Target, an antibiotic biosynthesis monooxygenase from Sphingomonas (possibly a single domain of it): MDGARFLRIGGRFMPRHRGGQVMLIVTGAVIAAPDTVDTIVAEAARHVAQSRTERGCIAHAWHRDPDDPLRIVFLERWTDMAALRTHFAHPGSARFMTTMRGHAQAIEPIEIFEAMPVAP

Starting binder, a 126-residue nanobody: QVQLQESGGGLVQAGGSLRLSCAASGGTAVIFHMAWFRQAPGKAREFAAGIGVFSGSTDYEDSVKGRFTISRDNAKNTMYLQMNSLKPEDTAVYYCAADTGGRGTVGRKPSDYDYWGKGTQVTVSS

The two are predicted to dock like this:
């Protein structure tokens, strides 16, 4: 267990997660069409904002892929699987997925990884 | 890539029971829903039962409701279909299907599922 109490992330100080160096990283992406990208981005923003309020959500973000402006990428960090299962069961997650299926040309599979910080 | 392997099919007399299993392995994609579809000779592949991996919600085609029970063992990454009070019209190849693209609810159409097993034959004799 390192002795640091805080990390600097994106210009903010974040407390280190005590007792659980293992966390979960979630990746995903959707491929929009030119006429649906605004709808997809609006729902992505709403979903991310809701996700950030959930217990165990360390980080949740969406981004446009700079090499493909129709590809919307998601990156998430969660404390444990119980938190992530609650998130996947949340009605807001169901709304998000329904919107993506109705508007995206393709949905890349969501993947979950166990991860630990490593020292450089 | 996700691989699905069905087992537990066979020949059974009307009124009997069978338990089908579908083990999921391979790939890193998250499975959000799993389902059993069935296909009788000369017919389209039809939804029988489905389960939300995280929500635990279940859905059943009307003709099997009350007789079939879908369940899942998360530790074994395996879905089950307990089929009781079997009838000759339940005779079909039963397919396991998985949704990795994410849905809000259990889907009833084959196009709602990304991965499929090869099927297991269930034959109910009168």
């Amino acid at each position: 267990m390192d002795g640091a109490r805080f990390l600097r992330i994106g210009g903010r100080f974040m407390p280190r997660h005590r007792g659980g160096q293992v966390m979960l990283i979630v990746t995903g992406a959707v491929i929009a069409a030119p006429d649906t990208v605004d709808t997809i981005v609006a729902e992505a923003a709403r979903h991310v904002a809701q996700s950030r309020t959930e217990r165990g959500c360390i980080a949740h973000a969406w981004h446009r892929d700079p090499d493909d402006p129709l590809r919307i990428v998601f990156l998430e960090r969660w404390t444990d699987m119980a938190a992530l299962r609650t998130h996947f069961a949340h009605p807001g997650s169901a709304r998000f997925m329904t919107t993506m299926r109705g508007h995206a040309q393709a949905i890349e599979p969501i993947e979950i990884f166990e991860a630990m910080p490593v020292a450089p | 890539q996700v691989q699905l392997q069905e087992s537990g099919g066979g020949l059974v007399q009307a009124g009997g029971s069978l338990r089908l299993s579908c083990a999921a392995s391979g790939g890193t994609a998250v499975i959000f829903h799993m389902a059993w579809f069935r296909q009788a000779p000369g017919k389209a592949r039809e939804f029988a039962a489905g389960i939300g991996v995280f929500s635990g919600s279940t859905d059943y085609e009307d003709s099997v409701k009350g007789r079939f029970t879908i369940s899942r063992d998360n530790a074994k990454n395996t879905m089950y279909l307990q089929m009781n009070s079997l009838k000759p019209e339940d005779t079909a190849v039963y397919y396991c299907a998985a949704d990795t693209g994410g849905r809000g609810t259990v889907g009833r159409k084959p196009s709602d599922y990304d991965y499929w097993g090869k099927g297991t034959q269930v034959t109910v004799s009168s």

The site on the target comprised a helical surface (Arg85, Phe88, Ala89, Ala94, Met97, Thr98 and Arg101) and an adjoining stretch of strand and loop (Ile107 and Pro109 to Ile112). Residues were numbered sequentially along each chain, not by an antibody scheme. All structures were computed rather than measured, so every effect on binding should be read as a prediction.

In the starting model, CDR1 of the binder lay along the extended stretch. Thr28 touched and hydrogen-bonded to target Glu111, Val30 paired its backbone with target Ile110 and rested against Ile110 and Ile112, and Phe32 met target Phe88 and Ile110. In CDR2, Phe54 lay against target Arg85 and Phe88. CDR3 gathered around target Arg101, with a salt bridge from Asp99, a backbone hydrogen bond from Gly102 and a close approach by the like-charged Arg103. Each mutation was made in the best design so far, termed the incumbent, and judged against it.

According to the prediction, the S55T mutant bound the target far better than the starting design. Ser55 in CDR2 had only grazed target Ala89, and Thr55 did the same, so the contacts did not explain the size of the gain. Threonine keeps the hydroxyl and adds a branching methyl group, which may have steadied the loop next to binder Phe54. S55T was carried forward in the new incumbent.

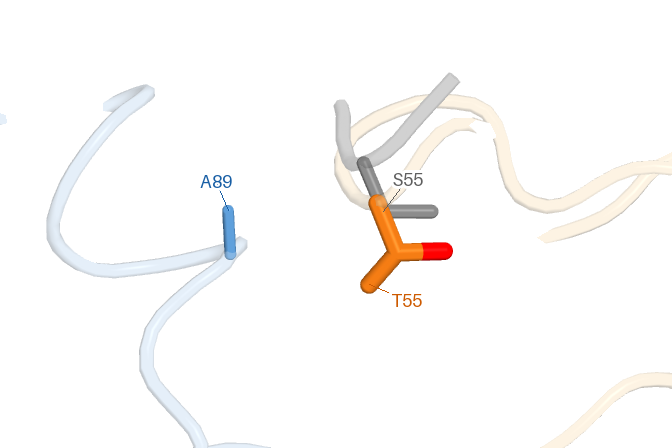
The S55T mutation beside target Ala89, with the old side chain in gray, the new one in orange and target residues in blue, as in all the close-ups. Each close-up shows one of several predicted models, with close polar atoms joined by dashes; only those that persist from model to model count as bonds in the text.

For G101L, the predicted effect was a large enhancement of binding. Binder Gly101 in CDR3, having no side chain, had made only faint contact with target Arg101 and Ile107. Leucine settled against target Ile107 and Pro109. These nonpolar residues suit an aliphatic partner, and the gain plausibly came from covering a greasy patch that glycine had left open. The S55T/G101L design became the incumbent.

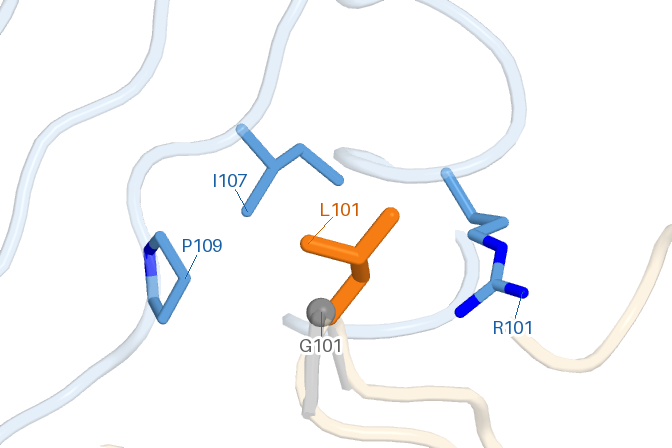
The G101L mutation with target Arg101, Ile107 and Pro109.

R103L was introduced into CDR3, and the computed outcome was a decline in binding. Binder Arg103 had placed its positive charge near target Arg101, and leucine replaced this apparent repulsion with nonpolar contact. However, the incumbent's backbone hydrogen bonds from Gly102 and Asp112 to target Arg101, and from Gly104 to target Thr98, all disappeared. Arginine may have supported the loop shape on which those bonds depended, a role worth more than relief of the charge pairing.

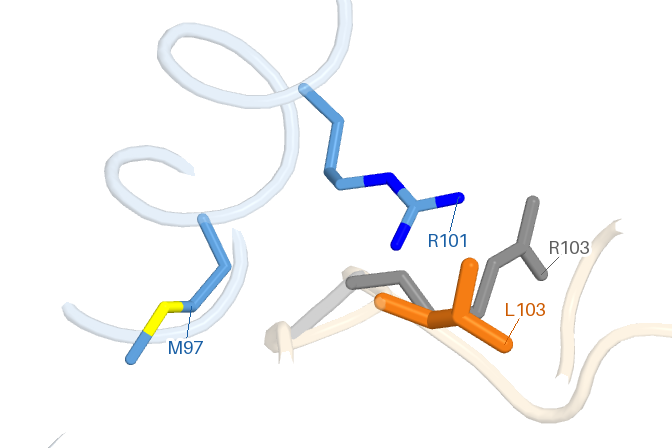
The R103L mutation with target Met97 and Arg101.

With F32W, the binder was predicted to engage the target about as readily as before. Phe32 in CDR1 had nestled among target Phe88, Met97 and Ile110, and tryptophan met the same residues. This hydrophobic cluster seemed to have room for the larger ring system but offered it no new partner. The incumbent was kept.

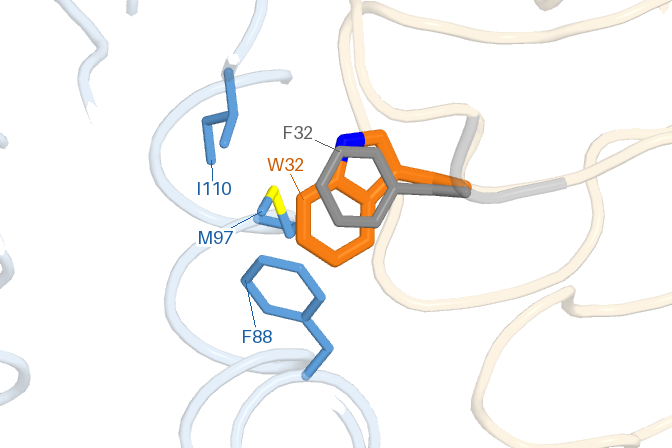
The F32W mutation with target Phe88, Met97 and Ile110.

The G52Y mutant was expected to bind about as well as the incumbent. Gly52 in CDR2 had no lasting contact with the target, whereas tyrosine hydrogen-bonded to the backbone of target Phe88 and leaned on Met97. Binder Arg103 also came to rest against target Arg101. The added contacts brought no net benefit, perhaps because fitting a large ring and burying its hydroxyl cost as much as they returned. Glycine was retained.

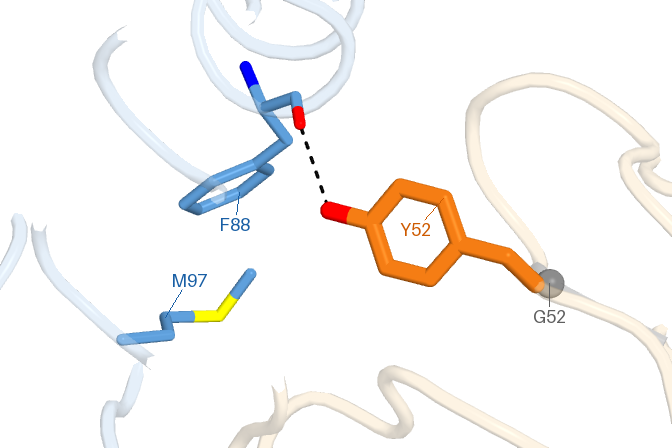
The G52Y mutation with target Phe88 and Met97.

A29L appeared to leave the predicted affinity lower. Ala29 in CDR1 had sat against target Pro109, and leucine reached both Pro109 and Glu111. Binder Thr28 gained a backbone pairing with target Ile112 and contact with Phe113, while binder Val30 gained contact with target Phe88. These additions did not account for the decline, although they suggested that the bulkier residue had shifted CDR1 from its earlier fit. The mutation was dropped.

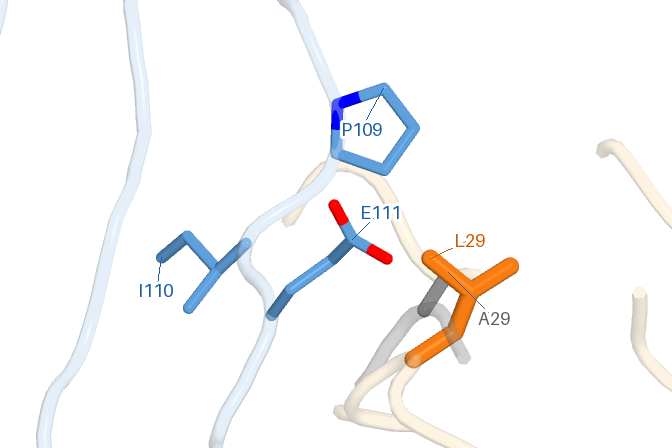
The A29L mutation with target Pro109, Ile110 and Glu111.

By the prediction, the S111G mutant bound much as the incumbent did. Binder Ser111 in CDR3 lay at the fringe of the interface, just brushing target Arg101, and glycine kept that marginal contact. The serine hydroxyl apparently contributed little, and the incumbent stood.

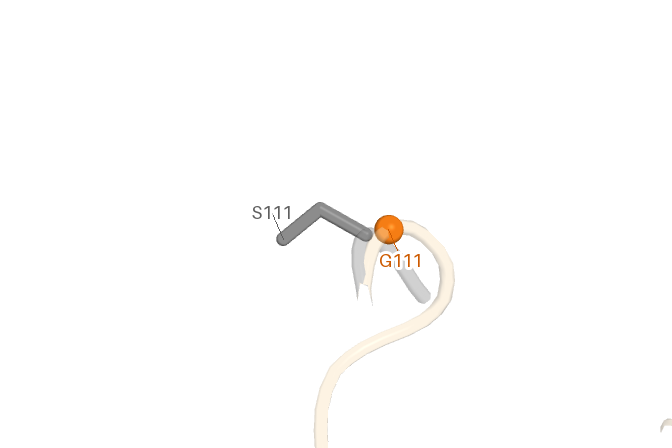
The S111G mutation, with no target residue near enough to be drawn.

For A29E, the predicted effect was reduced binding. Glutamate touched target Pro109 as alanine had, but gained nothing further. A carboxylate is a poor match for a proline ring and may also have been disfavored by nearby target Glu111. Since uncharged leucine had fared worse too, the simpler inference was that this position preferred a small side chain. Ala29 stayed.

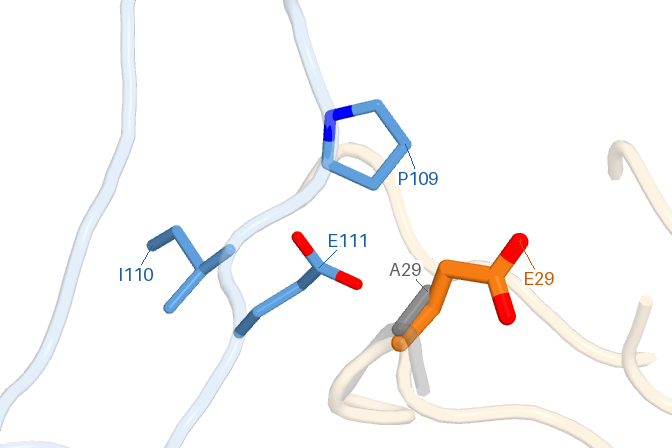
The A29E mutation with target Pro109, Ile110 and Glu111.

S111R was made in the binder, and the computed outcome was essentially no change. Like serine, arginine only skimmed target Arg101, and the added positive charge carried no evident penalty. With glycine and arginine equally tolerated, the side chain at this position probably faced solvent. The mutation was not adopted.

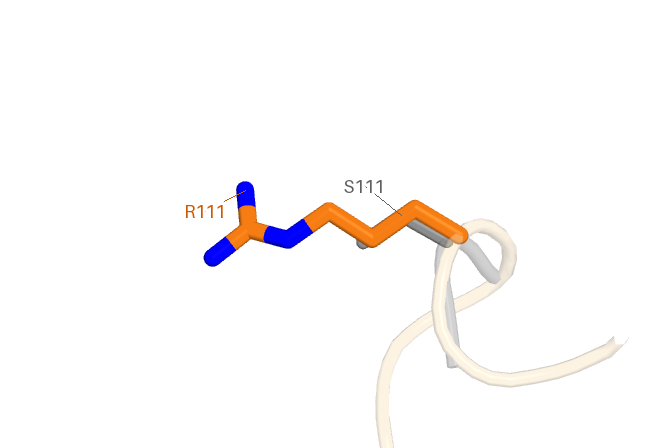
The S111R mutation, with no target residue within drawing range.

Carrying G102F, the binder was predicted to engage the target far less readily. Gly102 in CDR3 had offered a backbone hydrogen bond to target Arg101. Phenylalanine kept it and added contact with target Met97, Ile107 and Ile110, while binder Leu101 gained its own backbone bond to target Arg101. In exchange, Leu101 left target Ile107, and the bonds from binder Gly104 to target Thr98 and from binder Asp112 to target Arg101 were lost. The ring seemed to reach the hydrophobic surface only by displacing the loop around it, and it was rejected.

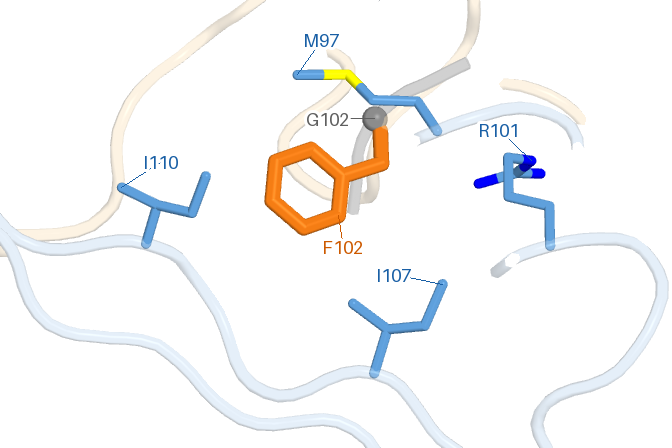
The G102F mutation with target Met97, Arg101, Ile107 and Ile110.

The T105S mutant was expected to bind about as tightly as the incumbent. Neither threonine nor serine at this CDR3 position held a persistent contact with the target, although binder Arg103 moved against target Arg101 in the mutant. Removing a methyl group away from the contact surface seemed to matter little, and Thr105 was kept.

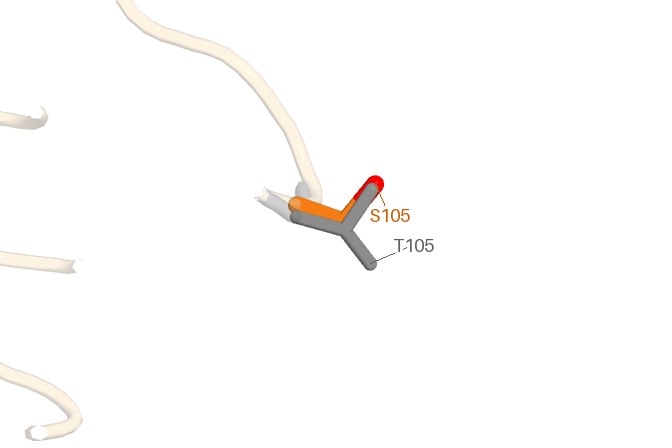
The T105S mutation, for which no target residue lay close enough to show.

R103W appeared to leave the predicted affinity far lower. Tryptophan removed the like-charge pairing of binder Arg103 with target Arg101 but made only glancing contact with target Met97 and Arg101. As with leucine, the backbone bonds from binder Gly102 to target Arg101 and from binder Gly104 to target Thr98 were lost. The shared loss suggested that hydrophobic replacements here disturbed the CDR3 backbone. Arginine was retained.

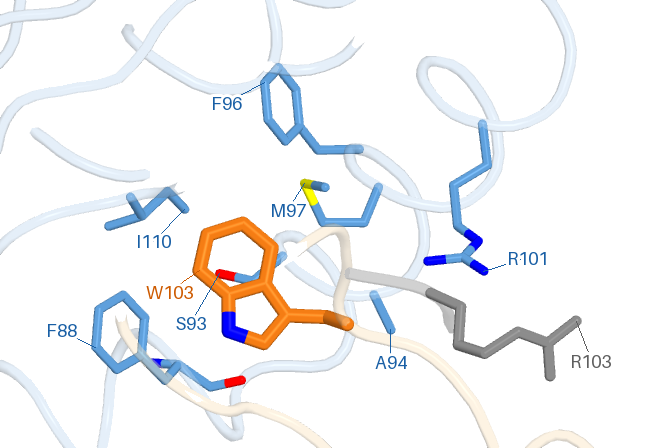
The R103W mutation with nearby target residues, including Phe88, Ala94, Met97, Arg101 and Ile110.

According to the prediction, the G102H mutant bound far worse than the incumbent. Histidine lay against target Met97 but lacked the backbone bond that glycine had made to target Arg101. Binder Phe32 lost contact with Met97, and the backbone bonds of binder Gly104 and Asp112 were also absent. A new contact between binder Arg103 and target Arg101 did not compensate. A polar ring thus seemed no easier to accommodate than a nonpolar one, and the mutation was discarded.

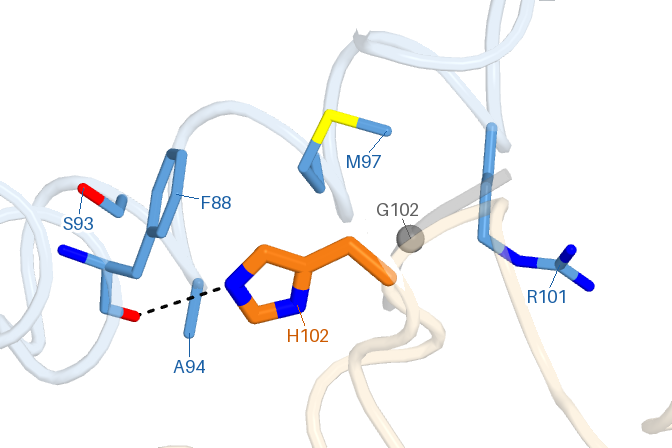
The G102H mutation with target Phe88, Ser93, Ala94, Met97 and Arg101.

For F32L, the predicted effect was a large reduction in binding. Where binder Phe32 had fitted against target Phe88, Met97 and Ile110, leucine no longer reached Phe88 and scarcely met the others. Binder Phe54 also lost contact with target Ala89, although Val30 gained contact with target Glu111. Given that tryptophan had been tolerated, the cluster appeared to need the reach and flat face of an aromatic ring, beyond hydrophobicity alone. Phe32 stayed.

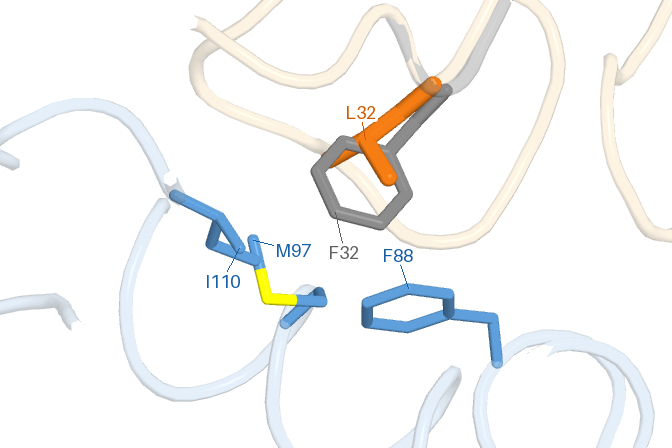
The F32L mutation with target Phe88, Met97 and Ile110.

F54L was introduced into CDR2, and the computed outcome was a steep decline in binding. Phe54 had spanned target Arg85, Phe88 and Ala89, whereas the leucine mutant could not be placed reliably on the target, so its contacts could not be read. A phenyl ring can lie against both an arginine side chain and another ring, and it may have anchored this end of the interface in a way that leucine could not. The incumbent was unchanged.

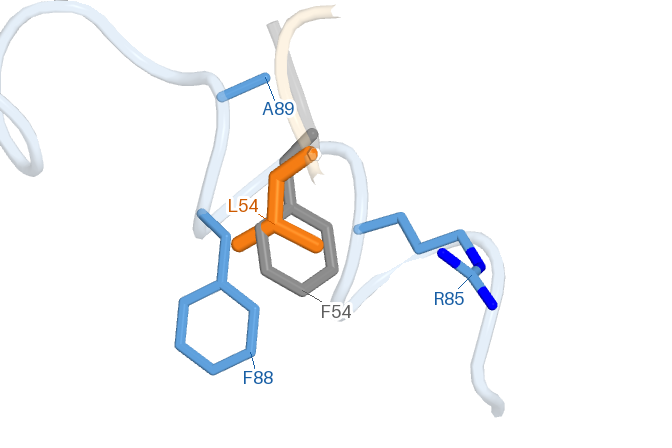
The F54L mutation with target Arg85, Phe88 and Ala89.

With G104A, the binder was predicted to engage the target less readily. Gly104 in CDR3 had hydrogen-bonded through its backbone to target Thr98. Alanine gave up that bond for contact with target Ala94, and binder Arg103 settled against target Arg101. Glycine permits close approaches and backbone angles that alanine does not, so the methyl group may have pushed the main chain out of bonding position. The mutation was set aside.

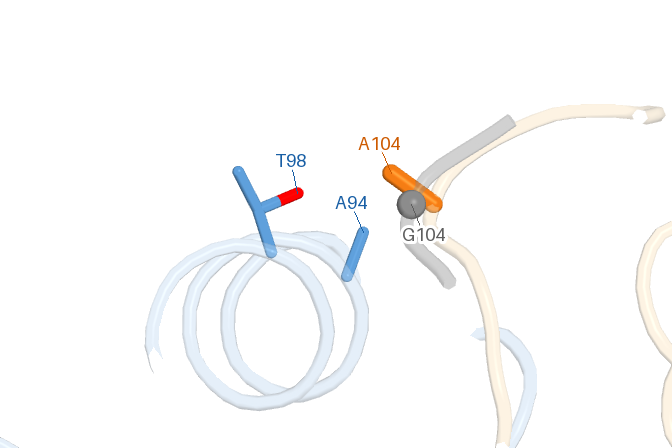
The G104A mutation with target Ala94 and Thr98.

The G102A mutant was expected to bind far less tightly than the incumbent. Alanine touched target Met97, and binder Val30 gained contact with target Glu111, but the backbone bond from position 102 to target Arg101 was lost. So was the bond from binder Gly104 to target Thr98, which had disappeared with every substitution of Gly102. Since even a methyl group was costly, the loop probably needed the flexibility or minimal bulk of glycine, which was kept.

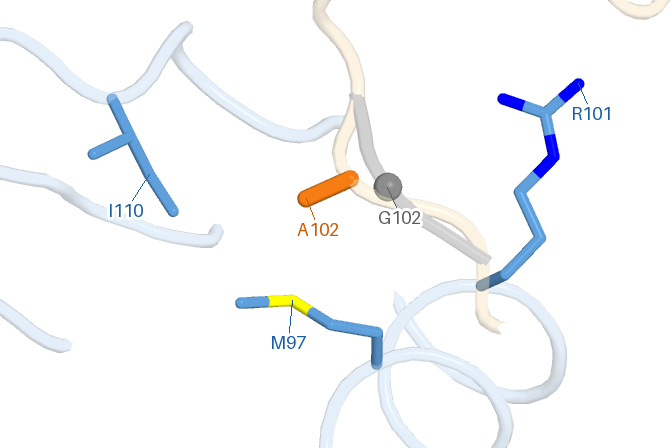
The G102A mutation with target Met97, Arg101 and Ile110.

D112Y appeared to leave the predicted affinity much lower. Binder Asp112 in CDR3 had made a backbone hydrogen bond to target Arg101, whereas tyrosine hardly reached that residue, and binder Arg103 moved against it. Although the lost bond belonged to the main chain, the aspartate side chain may have held it in place, and its negative charge may have eased the approach of the arginines. The mutation was not carried forward.

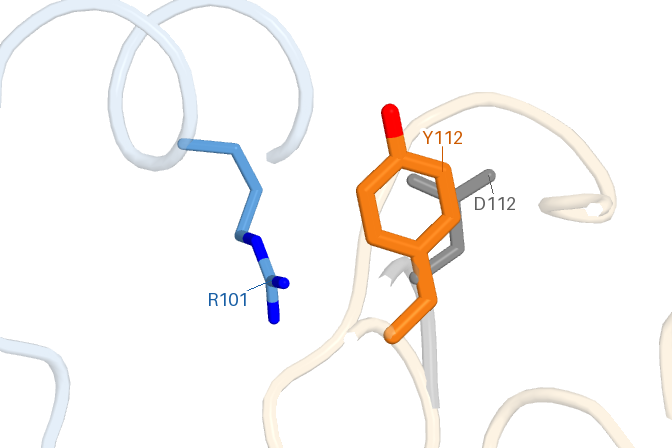
The D112Y mutation with target Arg101.

The best design overall was S55T/G101L, which was predicted to bind far better than the starting nanobody. Its interface was modeled with confidence, and in that model binder Thr55 rested against target Ala89.

Final sequence: QVQLQESGGGLVQAGGSLRLSCAASGGTAVIFHMAWFRQAPGKAREFAAGIGVFTGSTDYEDSVKGRFTISRDNAKNTMYLQMNSLKPEDTAVYYCAADTLGRGTVGRKPSDYDYWGKGTQVTVSS

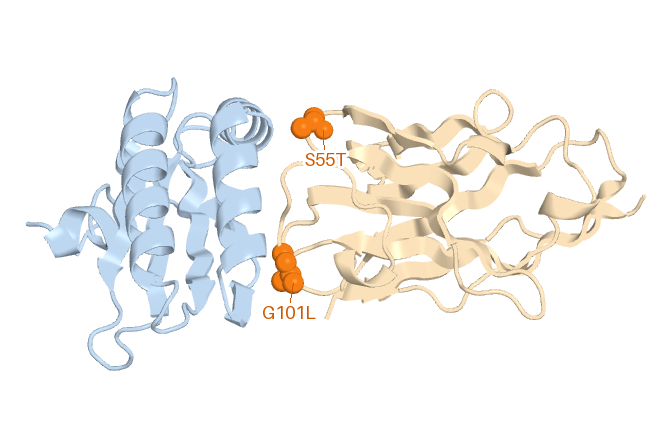
The final complex, with the target in pale blue, the binder in pale orange and the side chains that differ from the start as orange spheres.

Taken together, the predictions favored a binder that covered the target's nonpolar surface while preserving the shape of CDR3. They favored an aromatic residue at binder position 32 (phenylalanine or tryptophan) against target Phe88, Met97 and Ile110, and phenylalanine at 54 against Arg85, Phe88 and Ala89. Threonine was preferred to serine at 55, and leucine to glycine at 101, where it covered target Ile107 and Pro109. Position 29 was best left small. Binder Thr28, Val30 and Asp99 supplied hydrogen bonding to the extended stretch and the salt bridge to target Arg101, although none was tested by mutation.

Around target Thr98 and Arg101, the predictions favored glycine at binder positions 102 and 104, arginine at 103 despite its charge, and aspartate at 112, a combination that preserved the backbone hydrogen bonds. Positions 52, 105 and 111 tolerated the substitutions tried without benefit. The changes to avoid were leucine in place of either aromatic anchor, a larger residue at 29, hydrophobic replacements at 103, tyrosine at 112, and any side chain at 102 or 104 that gained contact at the expense of the loop's hydrogen bonds.